A nanobody against the phosphocarrier protein NPr

Our target is NPr, a small phosphocarrier protein from the bacterium Brenneria roseae.

Here is the target sequence: MLKEKITVRNKNGLHARPATILAKLSRRYQSKIELVYKDKIIKVKGIVGILSAGISGGSTLEVVCDGDDEQDAMCEIKALFASGFGEE

And here is our starting binder, a 123-residue nanobody: QVQLQESGGGLVQAGGSLRLSCTTSGLNLDSSLLSWFRQAPGEEREFVGAIIVIVDFTDYADSVKGRFTISRDNAKNTFYLQMNSLKTEDTAVYYCAARKNVRTASPAQPFYWGQGTQVTVSS

Predicted complex (target, then binder):
Amino acid sequence: MLKEKITVRNKNGLHARPATILAKLSRRYQSKIELVYKDKIIKVKGIVGILSAGISGGSTLEVVCDGDDEQDAMCEIKALFASGFGEE
Amino acid sequence: QVQLQESGGGLVQAGGSLRLSCTTSGLNLDSSLLSWFRQAPGEEREFVGAIIVIVDFTDYADSVKGRFTISRDNAKNTFYLQMNSLKTEDTAVYYCAARKNVRTASPAQPFYWGQGTQVTVSS
Repeated sequence: MLKEKITVRNKNGLHARPATILAKLSRRYQSKIELVYKDKIIKVKGIVGILSAGISGGSTLEVVCDGDDEQDAMCEIKALFASGFGEE
Repeated sequence: QVQLQESGGGLVQAGGSLRLSCTTSGLNLDSSLLSWFRQAPGEEREFVGAIIVIVDFTDYADSVKGRFTISRDNAKNTFYLQMNSLKTEDTAVYYCAARKNVRTASPAQPFYWGQGTQVTVSS
């Protein structure tokens, strides 16, 4: 199990486009991928939870990856967040 | 003033098909989260499926994958739940729901809900 704190850099936060990128990424890995935000555990596989959380730009959250491929999953997730999902 | 109204519920035999409609006003279907939920007696409301057209996203509960499909018709401001190969376990009140303006996470938009339509699958 890997846990890392991450800051959302893109101005519009985890709206439909980044949420879709994360959901599709989760489907490519066997690991369970969750976000912890404001004491809520959000399963990344389903987009409804991400969009309901209202995760704005500048927010901090914890990414949790747990499974056989957790290191690869965390590495890709960190790269996405670091690049702001290619958004300003 | 987002409004959603379900129609198309009813009684159907197991193995049959049914299409539910959700007529909407006050939202752009392509930039909205379009979703269906259901609630059986004595149970909590459960997710059935959702789409977001502008990002080509679909998701369905494992219990309905391959049997249920969500689509939309912009000209009619309506989105649909096509239910095939129905089982008695699919008996529930079905709700359409939408979250508008999914291009930004903040401020968080509420879910808007329909009133529900009963689907009863007899054996």

The site spans a helical stretch of the target carrying Ala16, Arg17, Thr20, Ala23, Lys24 and Arg27, another carrying Ile47, Val48, Leu51 and Ser52, and neighboring loops, including Asn12 to His15 and Gly54 to Ser56. Numbering runs sequentially along each chain, without an antibody scheme. Every complex we discuss is a computed model, and every binding outcome is a prediction rather than a measurement. Each mutant is built from, and compared with, the best design so far, which we call the template.

1. The binder bearing Thr58→Asp, in CDR2, is predicted to perform like the template. Residue 58 hydrogen-bonds to the target's Arg27 through its backbone, which aspartate does just as threonine did. That may be why the exchange matters little. We keep the starting design.

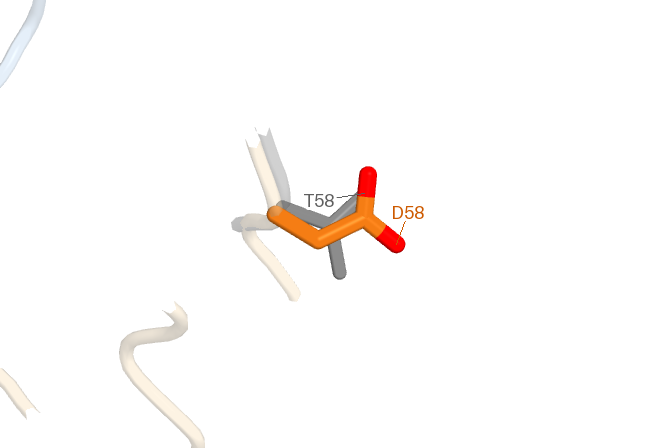
Thr58→Asp with no target residue near enough to draw; in the close-ups, old side chains are gray, new ones orange and target residues blue. Each close-up shows one of several predicted models, with close polar atoms joined by dashes; only those that persist from model to model count as bonds in the text.

2. Incorporating Leu33→Asp, Phe57→Met and Arg99→Ala is predicted to reduce affinity sharply. In the template, Leu33 of CDR1 grazes the target's Ile47, Val48 and Leu51, Phe57 of CDR2 rests against Thr20 and Ile47, and Arg99 of CDR3 hydrogen-bonds to Ser52. The mutant has no reliable docked position. A charge beside a hydrophobic patch could be costly, but we cannot separate the three substitutions.

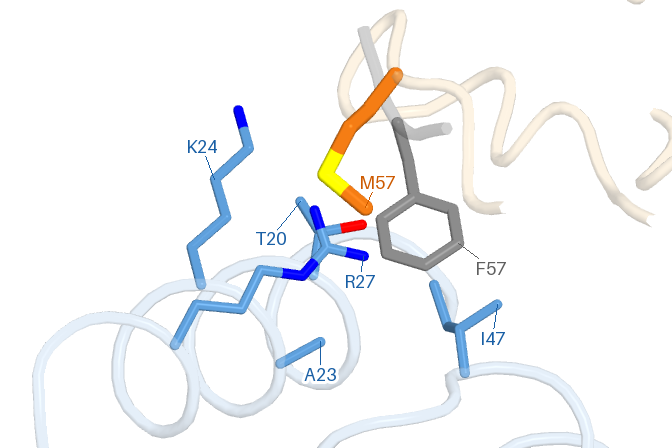
Phe57→Met, laid onto the template's pose, with target Thr20, Ala23, Lys24, Arg27 and Ile47.

3. With Val55→Glu in CDR2, binding is expected to increase greatly. Valine touches the target's Ala16, Arg17 and Thr20, and glutamate keeps Arg17 and Thr20. The binder's Phe57 now reaches Lys24 and its Arg103 backbone bonds to Asn12, although Ile52 and Val102 let go of Ala16. An acidic side chain plausibly suits the positive charge of Arg17. This mutant becomes the template.

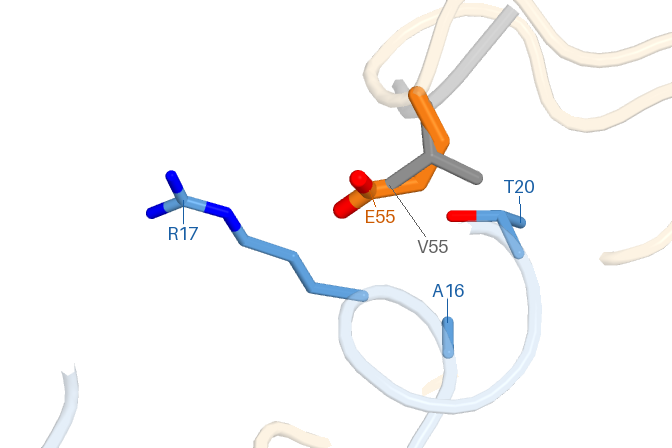
Val55→Glu with target Ala16, Arg17 and Thr20.

4. If Arg99→Asn is introduced, the predicted verdict is severe impairment. Arginine lies against the target's Leu51 and Ser52 and hydrogen-bonds to the latter, whereas asparagine only brushes Ala16. The binder shifts, and its Glu55 leaves Arg17 for a salt bridge with Lys24. A short polar side chain seems unable to cover Leu51 as arginine's long hydrocarbon stem does.

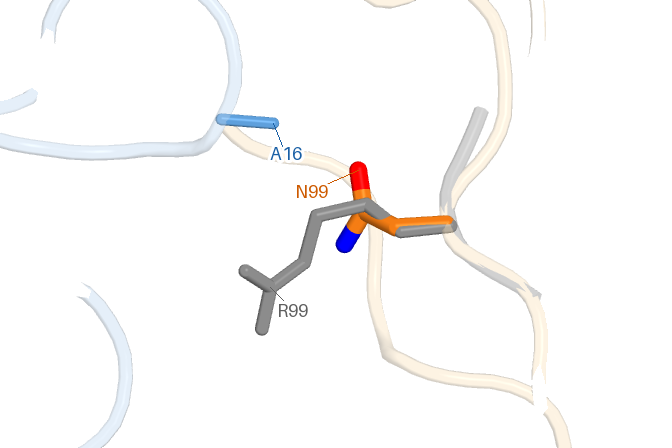
Arg99→Asn, with the old binder laid onto the new pose, beside target Ala16.

5. There is reason to expect that Asp59→Tyr, in CDR2, makes binding much weaker. Aspartate forms a salt bridge with the target's Arg27; with tyrosine, the model finds no dependable pose. We can infer that the charge pair anchors the binder, though the ring's bulk may also interfere.

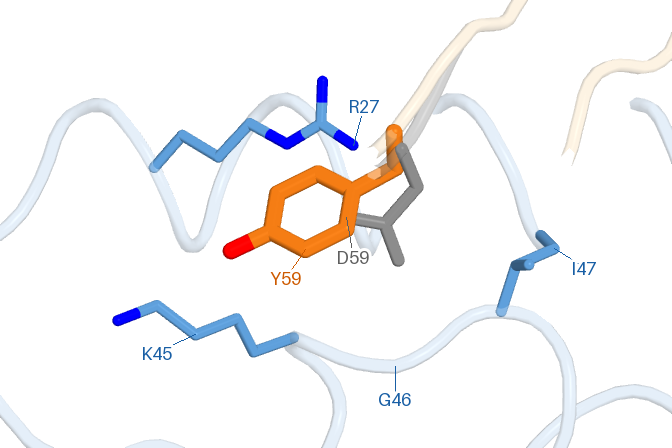
Asp59→Tyr, laid onto the template's pose, with target Arg27, Lys45, Gly46 and Ile47.

6. The mutant carrying Phe57→Leu, Thr58→Ala and Phe111→Trp is predicted to underperform the template. Phe57 spans the target's Thr20, Ala23, Lys24, Arg27 and Ile47, while leucine reaches only Thr20 and Ile47. Ala58 retains the backbone bond to Arg27, and Trp111 in CDR3 still meets Val48. The reduced coverage at 57 is a likely cause, though it is not tested alone.

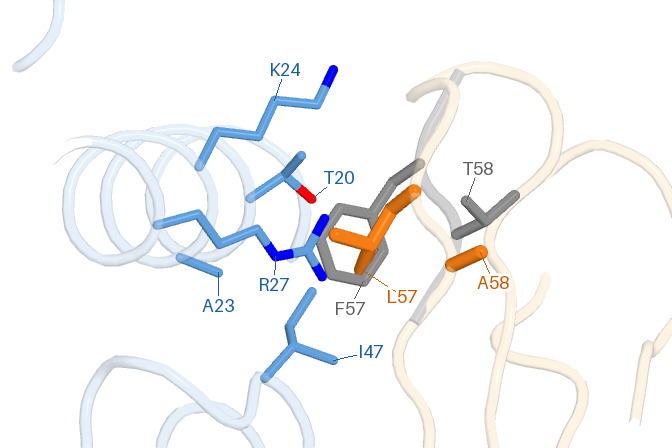
Phe57→Leu and Thr58→Ala with target Thr20, Ala23, Lys24, Arg27 and Ile47.

7. Incorporating Thr58→Val, Arg103→Lys and Ala108→Phe should, by prediction, cut affinity steeply. Val58 keeps the backbone bond to Arg27. In CDR3, however, Lys103 loses the backbone bond to the target's Asn12, Phe108 gives up alanine's contact with Ser52, and Arg99 no longer hydrogen-bonds to Ser52. The loop appears to sit less well, but no single substitution can be blamed.

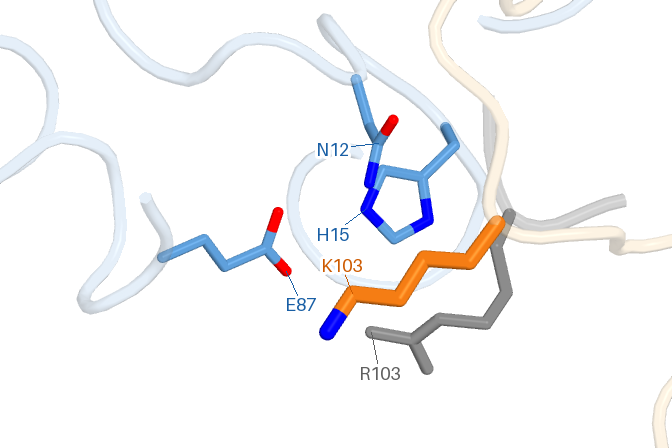
Arg103→Lys with target Asn12, His15 and Glu87.

8. For the Ala108→Glu mutant, binding is expected to decrease. Alanine nestles against the target's Ser52, while glutamate finds no lasting partner. The binder gains hydrophobic contacts through Leu33 and Ile52, but loses the backbone bonds from its Asp56 to Lys24 and its Arg103 to Asn12. In this template, the trade seems unfavorable.

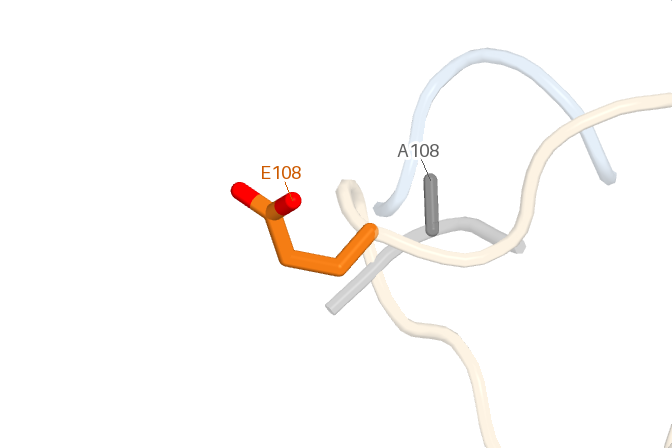
Ala108→Glu, with the old binder laid onto the new pose and no target residue within drawing range.

9. If Arg99→Phe, Asn101→Phe and Ser106→Gln enter CDR3 together, the prediction is major impairment. Phe99 keeps the target's Leu51 but loses Ser52, while residues 101 and 106 still touch Ala16 and Ser56, respectively. The binder's Ala105 slips away from Leu14 and His15. Perhaps the three larger shapes at these sites, two of them rigid rings, distort the loop.

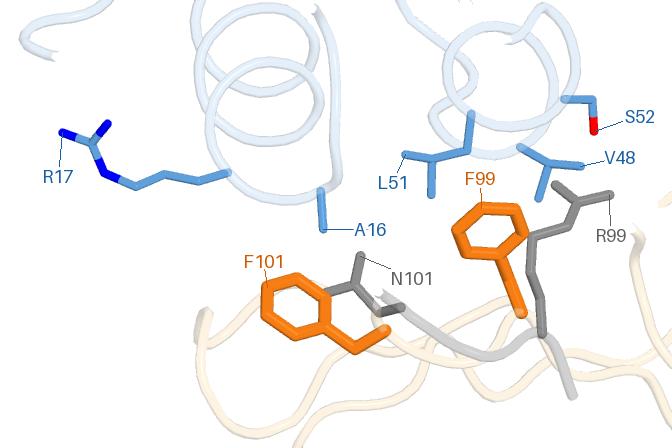
Arg99→Phe and Asn101→Phe with target Ala16, Arg17, Val48, Leu51 and Ser52.

10. We can expect Leu33→Arg, Arg99→Asn and Ser106→Asp to make binding far weaker. The template's contacts from these positions, including those with the target's Leu51, Ser52 and Ser56, give way to a complex that cannot be placed reliably. Asn99 is already damaging alone, so we learn little about the two new charges.

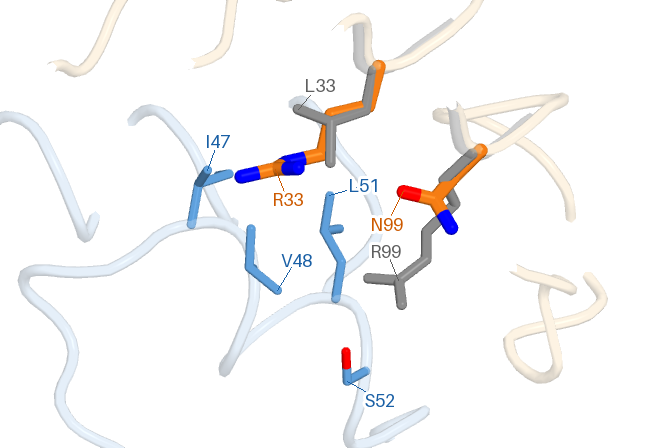
Arg99→Asn and Leu33→Arg, laid onto the template's pose, with target Ile47, Val48, Leu51 and Ser52.

11. The binder bearing Ser106→Gly is predicted to fall short of the template. Serine touches the target's Ser56, whereas glycine merely skims Asn12. Next door, the binder's Ala105 loses its backbone-to-backbone bond with Asn12 and its contact with Gly13. Glycine's flexibility may loosen this part of CDR3.

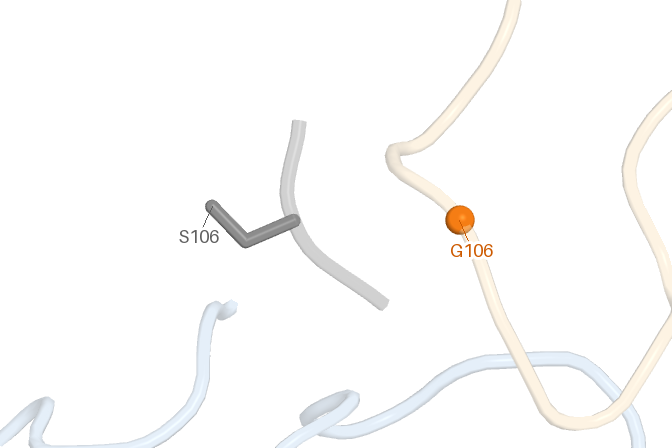
Ser106→Gly, with the old binder laid onto the new pose and no target residue close enough to show.

12. Incorporating Val102→Glu in CDR3 is predicted to reduce affinity. In this template, valine makes only glancing contact with the target's His15, and glutamate does the same. The contacts do not explain the decline.

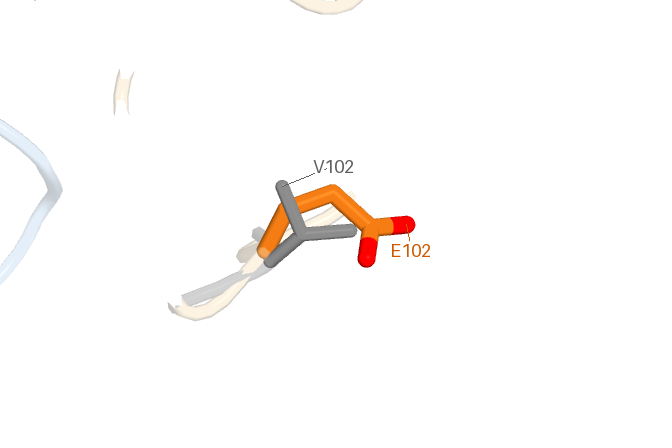
Val102→Glu, with no target residue near enough to draw.

13. Once Glu55→Asp, Phe57→Tyr and Ser106→Gln are combined, binding is expected to drop steeply. The template's Glu55 and Phe57 cover the target helix from Arg17 to Arg27, and its Ser106 meets Ser56, but the mutant settles into no trustworthy pose. A shorter acid or an added hydroxyl might spoil a close fit, and Gln106 could contribute too.

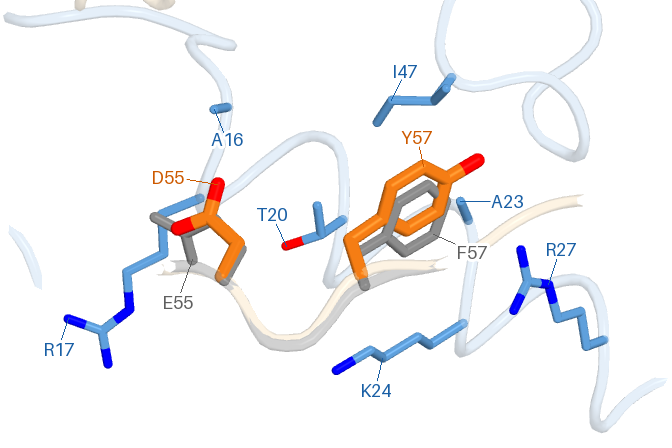
Phe57→Tyr and Glu55→Asp, laid onto the template's pose, with target Ala16, Arg17, Thr20, Ala23, Lys24, Arg27 and Ile47.

14. If Thr58→Ile is introduced, the computed verdict is heavy impairment. The backbone bond to the target's Arg27 fades to a faint contact, and the binder's Asp56 and Phe57 both lose Lys24, despite hydrophobic gains elsewhere. Since aspartate is tolerated here in the starting design, a bulkier nonpolar side chain may be unsettling the CDR2 backbone.

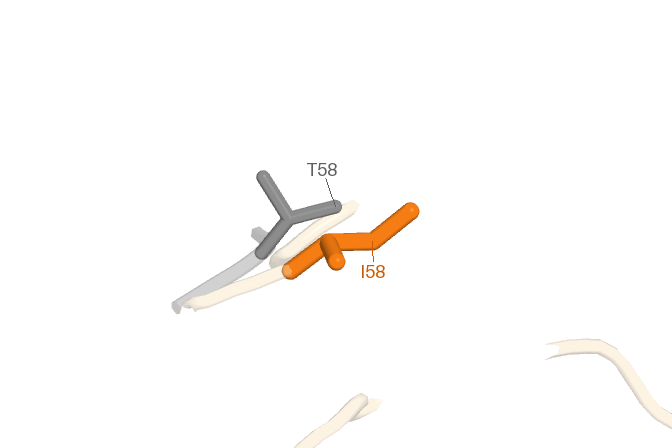
Thr58→Ile, with no target residue within drawing range.

15. There is reason to expect that Arg99→Leu, Thr104→Val and Ala108→Glu together make binding stronger. Leu99 keeps the target's Leu51 while giving up Ser52, Val104 touches Asn12 as threonine did, and Glu108 has no stable partner. The binder's Leu33 now meets Val48 and Leu51, and its Ile52 meets Ala16, although backbone bonds to Lys24 and Asn12 disappear. Better hydrophobic packing may be responsible. Glu108 is unfavorable alone, so the benefit probably lies with the other substitutions or with the combination. All three pass into the new template.

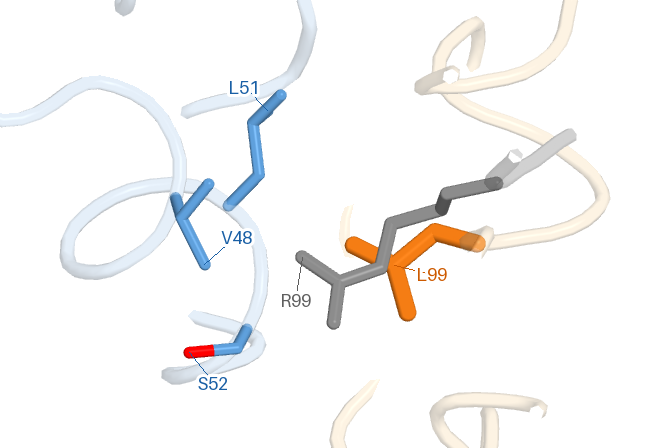
Arg99→Leu with target Val48, Leu51 and Ser52.

16. The binder bearing Gln109→Arg, in CDR3, is predicted to match this template. Neither side chain engages the target consistently, which may explain the indifference, even though the binder's Ala105 loses Gly54 and Ile55. We keep Gln109.

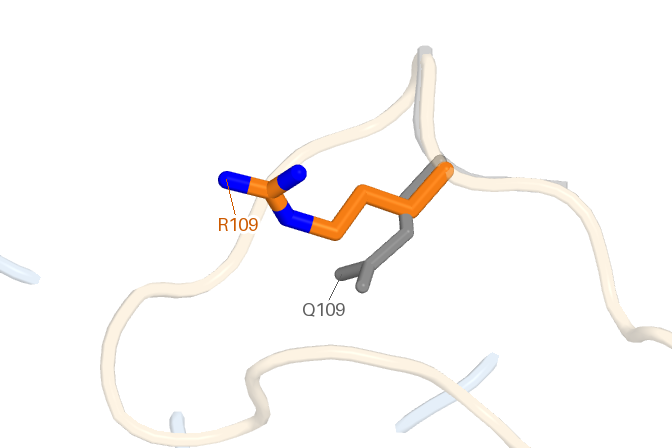
Gln109→Arg, with no target residue close enough to show.

17. Incorporating Ile52→Leu, Gln109→Arg and Pro110→Thr is expected to leave affinity about the same. Leu52 in CDR2 adds the target's Leu51 to its contacts with Ala16 and Ile47, Arg109 now hydrogen-bonds to the Leu51 backbone, and residue 110 stays clear of the interface. Meanwhile the binder's Ala105 loses Leu14 and Gly54. Gains and losses may cancel, and the template stands.

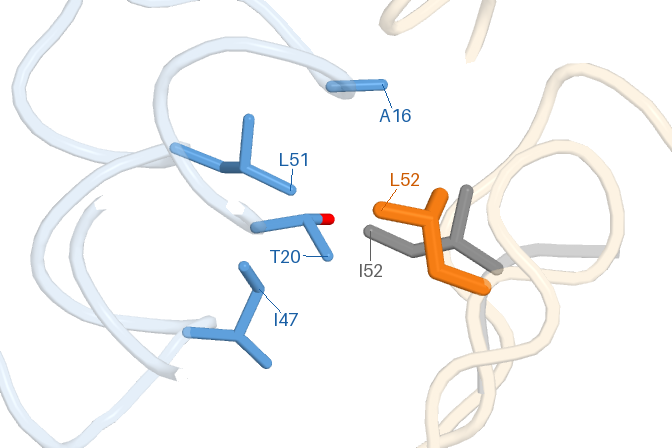
Ile52→Leu with target Ala16, Thr20, Ile47 and Leu51.

18. With Leu99→Tyr, Val104→Leu and Pro107→Asp, binding is expected to decrease greatly. Residues 99 and 104 still touch the target's Leu51 and Asn12, and residue 107 remains peripheral. The losses lie in CDR2, where Glu55 gives up Thr20 and the salt bridge it makes with Arg17 in this template, and Phe57 leaves Lys24. Extra bulk or the missing proline may tilt the binder.

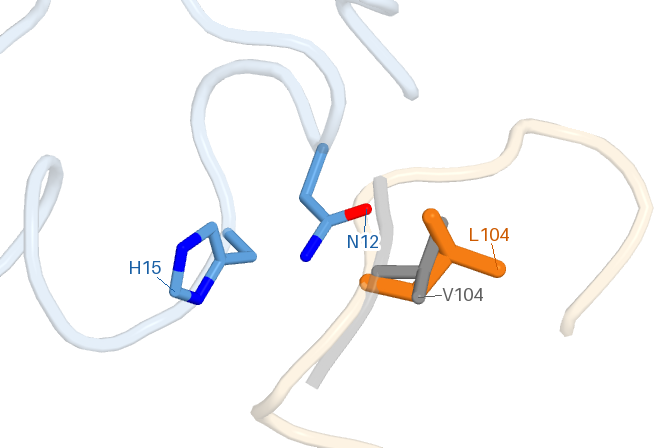
Val104→Leu with target Asn12 and His15.

Our best design is therefore mutant 15, carrying Val55→Glu, Arg99→Leu, Thr104→Val and Ala108→Glu. Its interface is modeled with confidence, and it is predicted to bind far better than the starting nanobody.

Here is its sequence: QVQLQESGGGLVQAGGSLRLSCTTSGLNLDSSLLSWFRQAPGEEREFVGAIIVIEDFTDYADSVKGRFTISRDNAKNTFYLQMNSLKTEDTAVYYCAALKNVRVASPEQPFYWGQGTQVTVSS

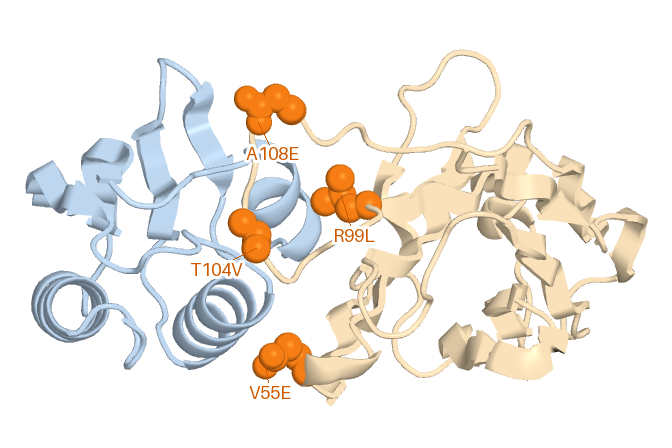
The whole final complex, with the target pale blue, the binder pale orange and side chains that differ from the start as orange spheres.

So what does this target want? Along its basic helix, the predictions favor glutamate at binder position 55 facing Arg17, aspartate at 59 facing Arg27, and a broad phenylalanine at 57 between them. A small polar residue at 58 suits the backbone bond to Arg27. Over the target's Ile47, Val48 and Leu51, they favor hydrophobic cover from the binder's Leu33, Ile52, Leu99, Val102 and Phe111, joined by framework Phe37 and Phe47, with the caveat that Leu99 is only tested in combination. Binder residues 102 to 105 follow the target's Asn12 to Ala16 stretch through backbone hydrogen bonds, and the predictions favor keeping Val102 and Ser106 around them.

They argue against tyrosine at 59, isoleucine at 58, asparagine at 99, glutamate at 102 and glycine at 106. Charges at 33 and aromatic rings at 99 also look risky, though that evidence comes only from combined substitutions.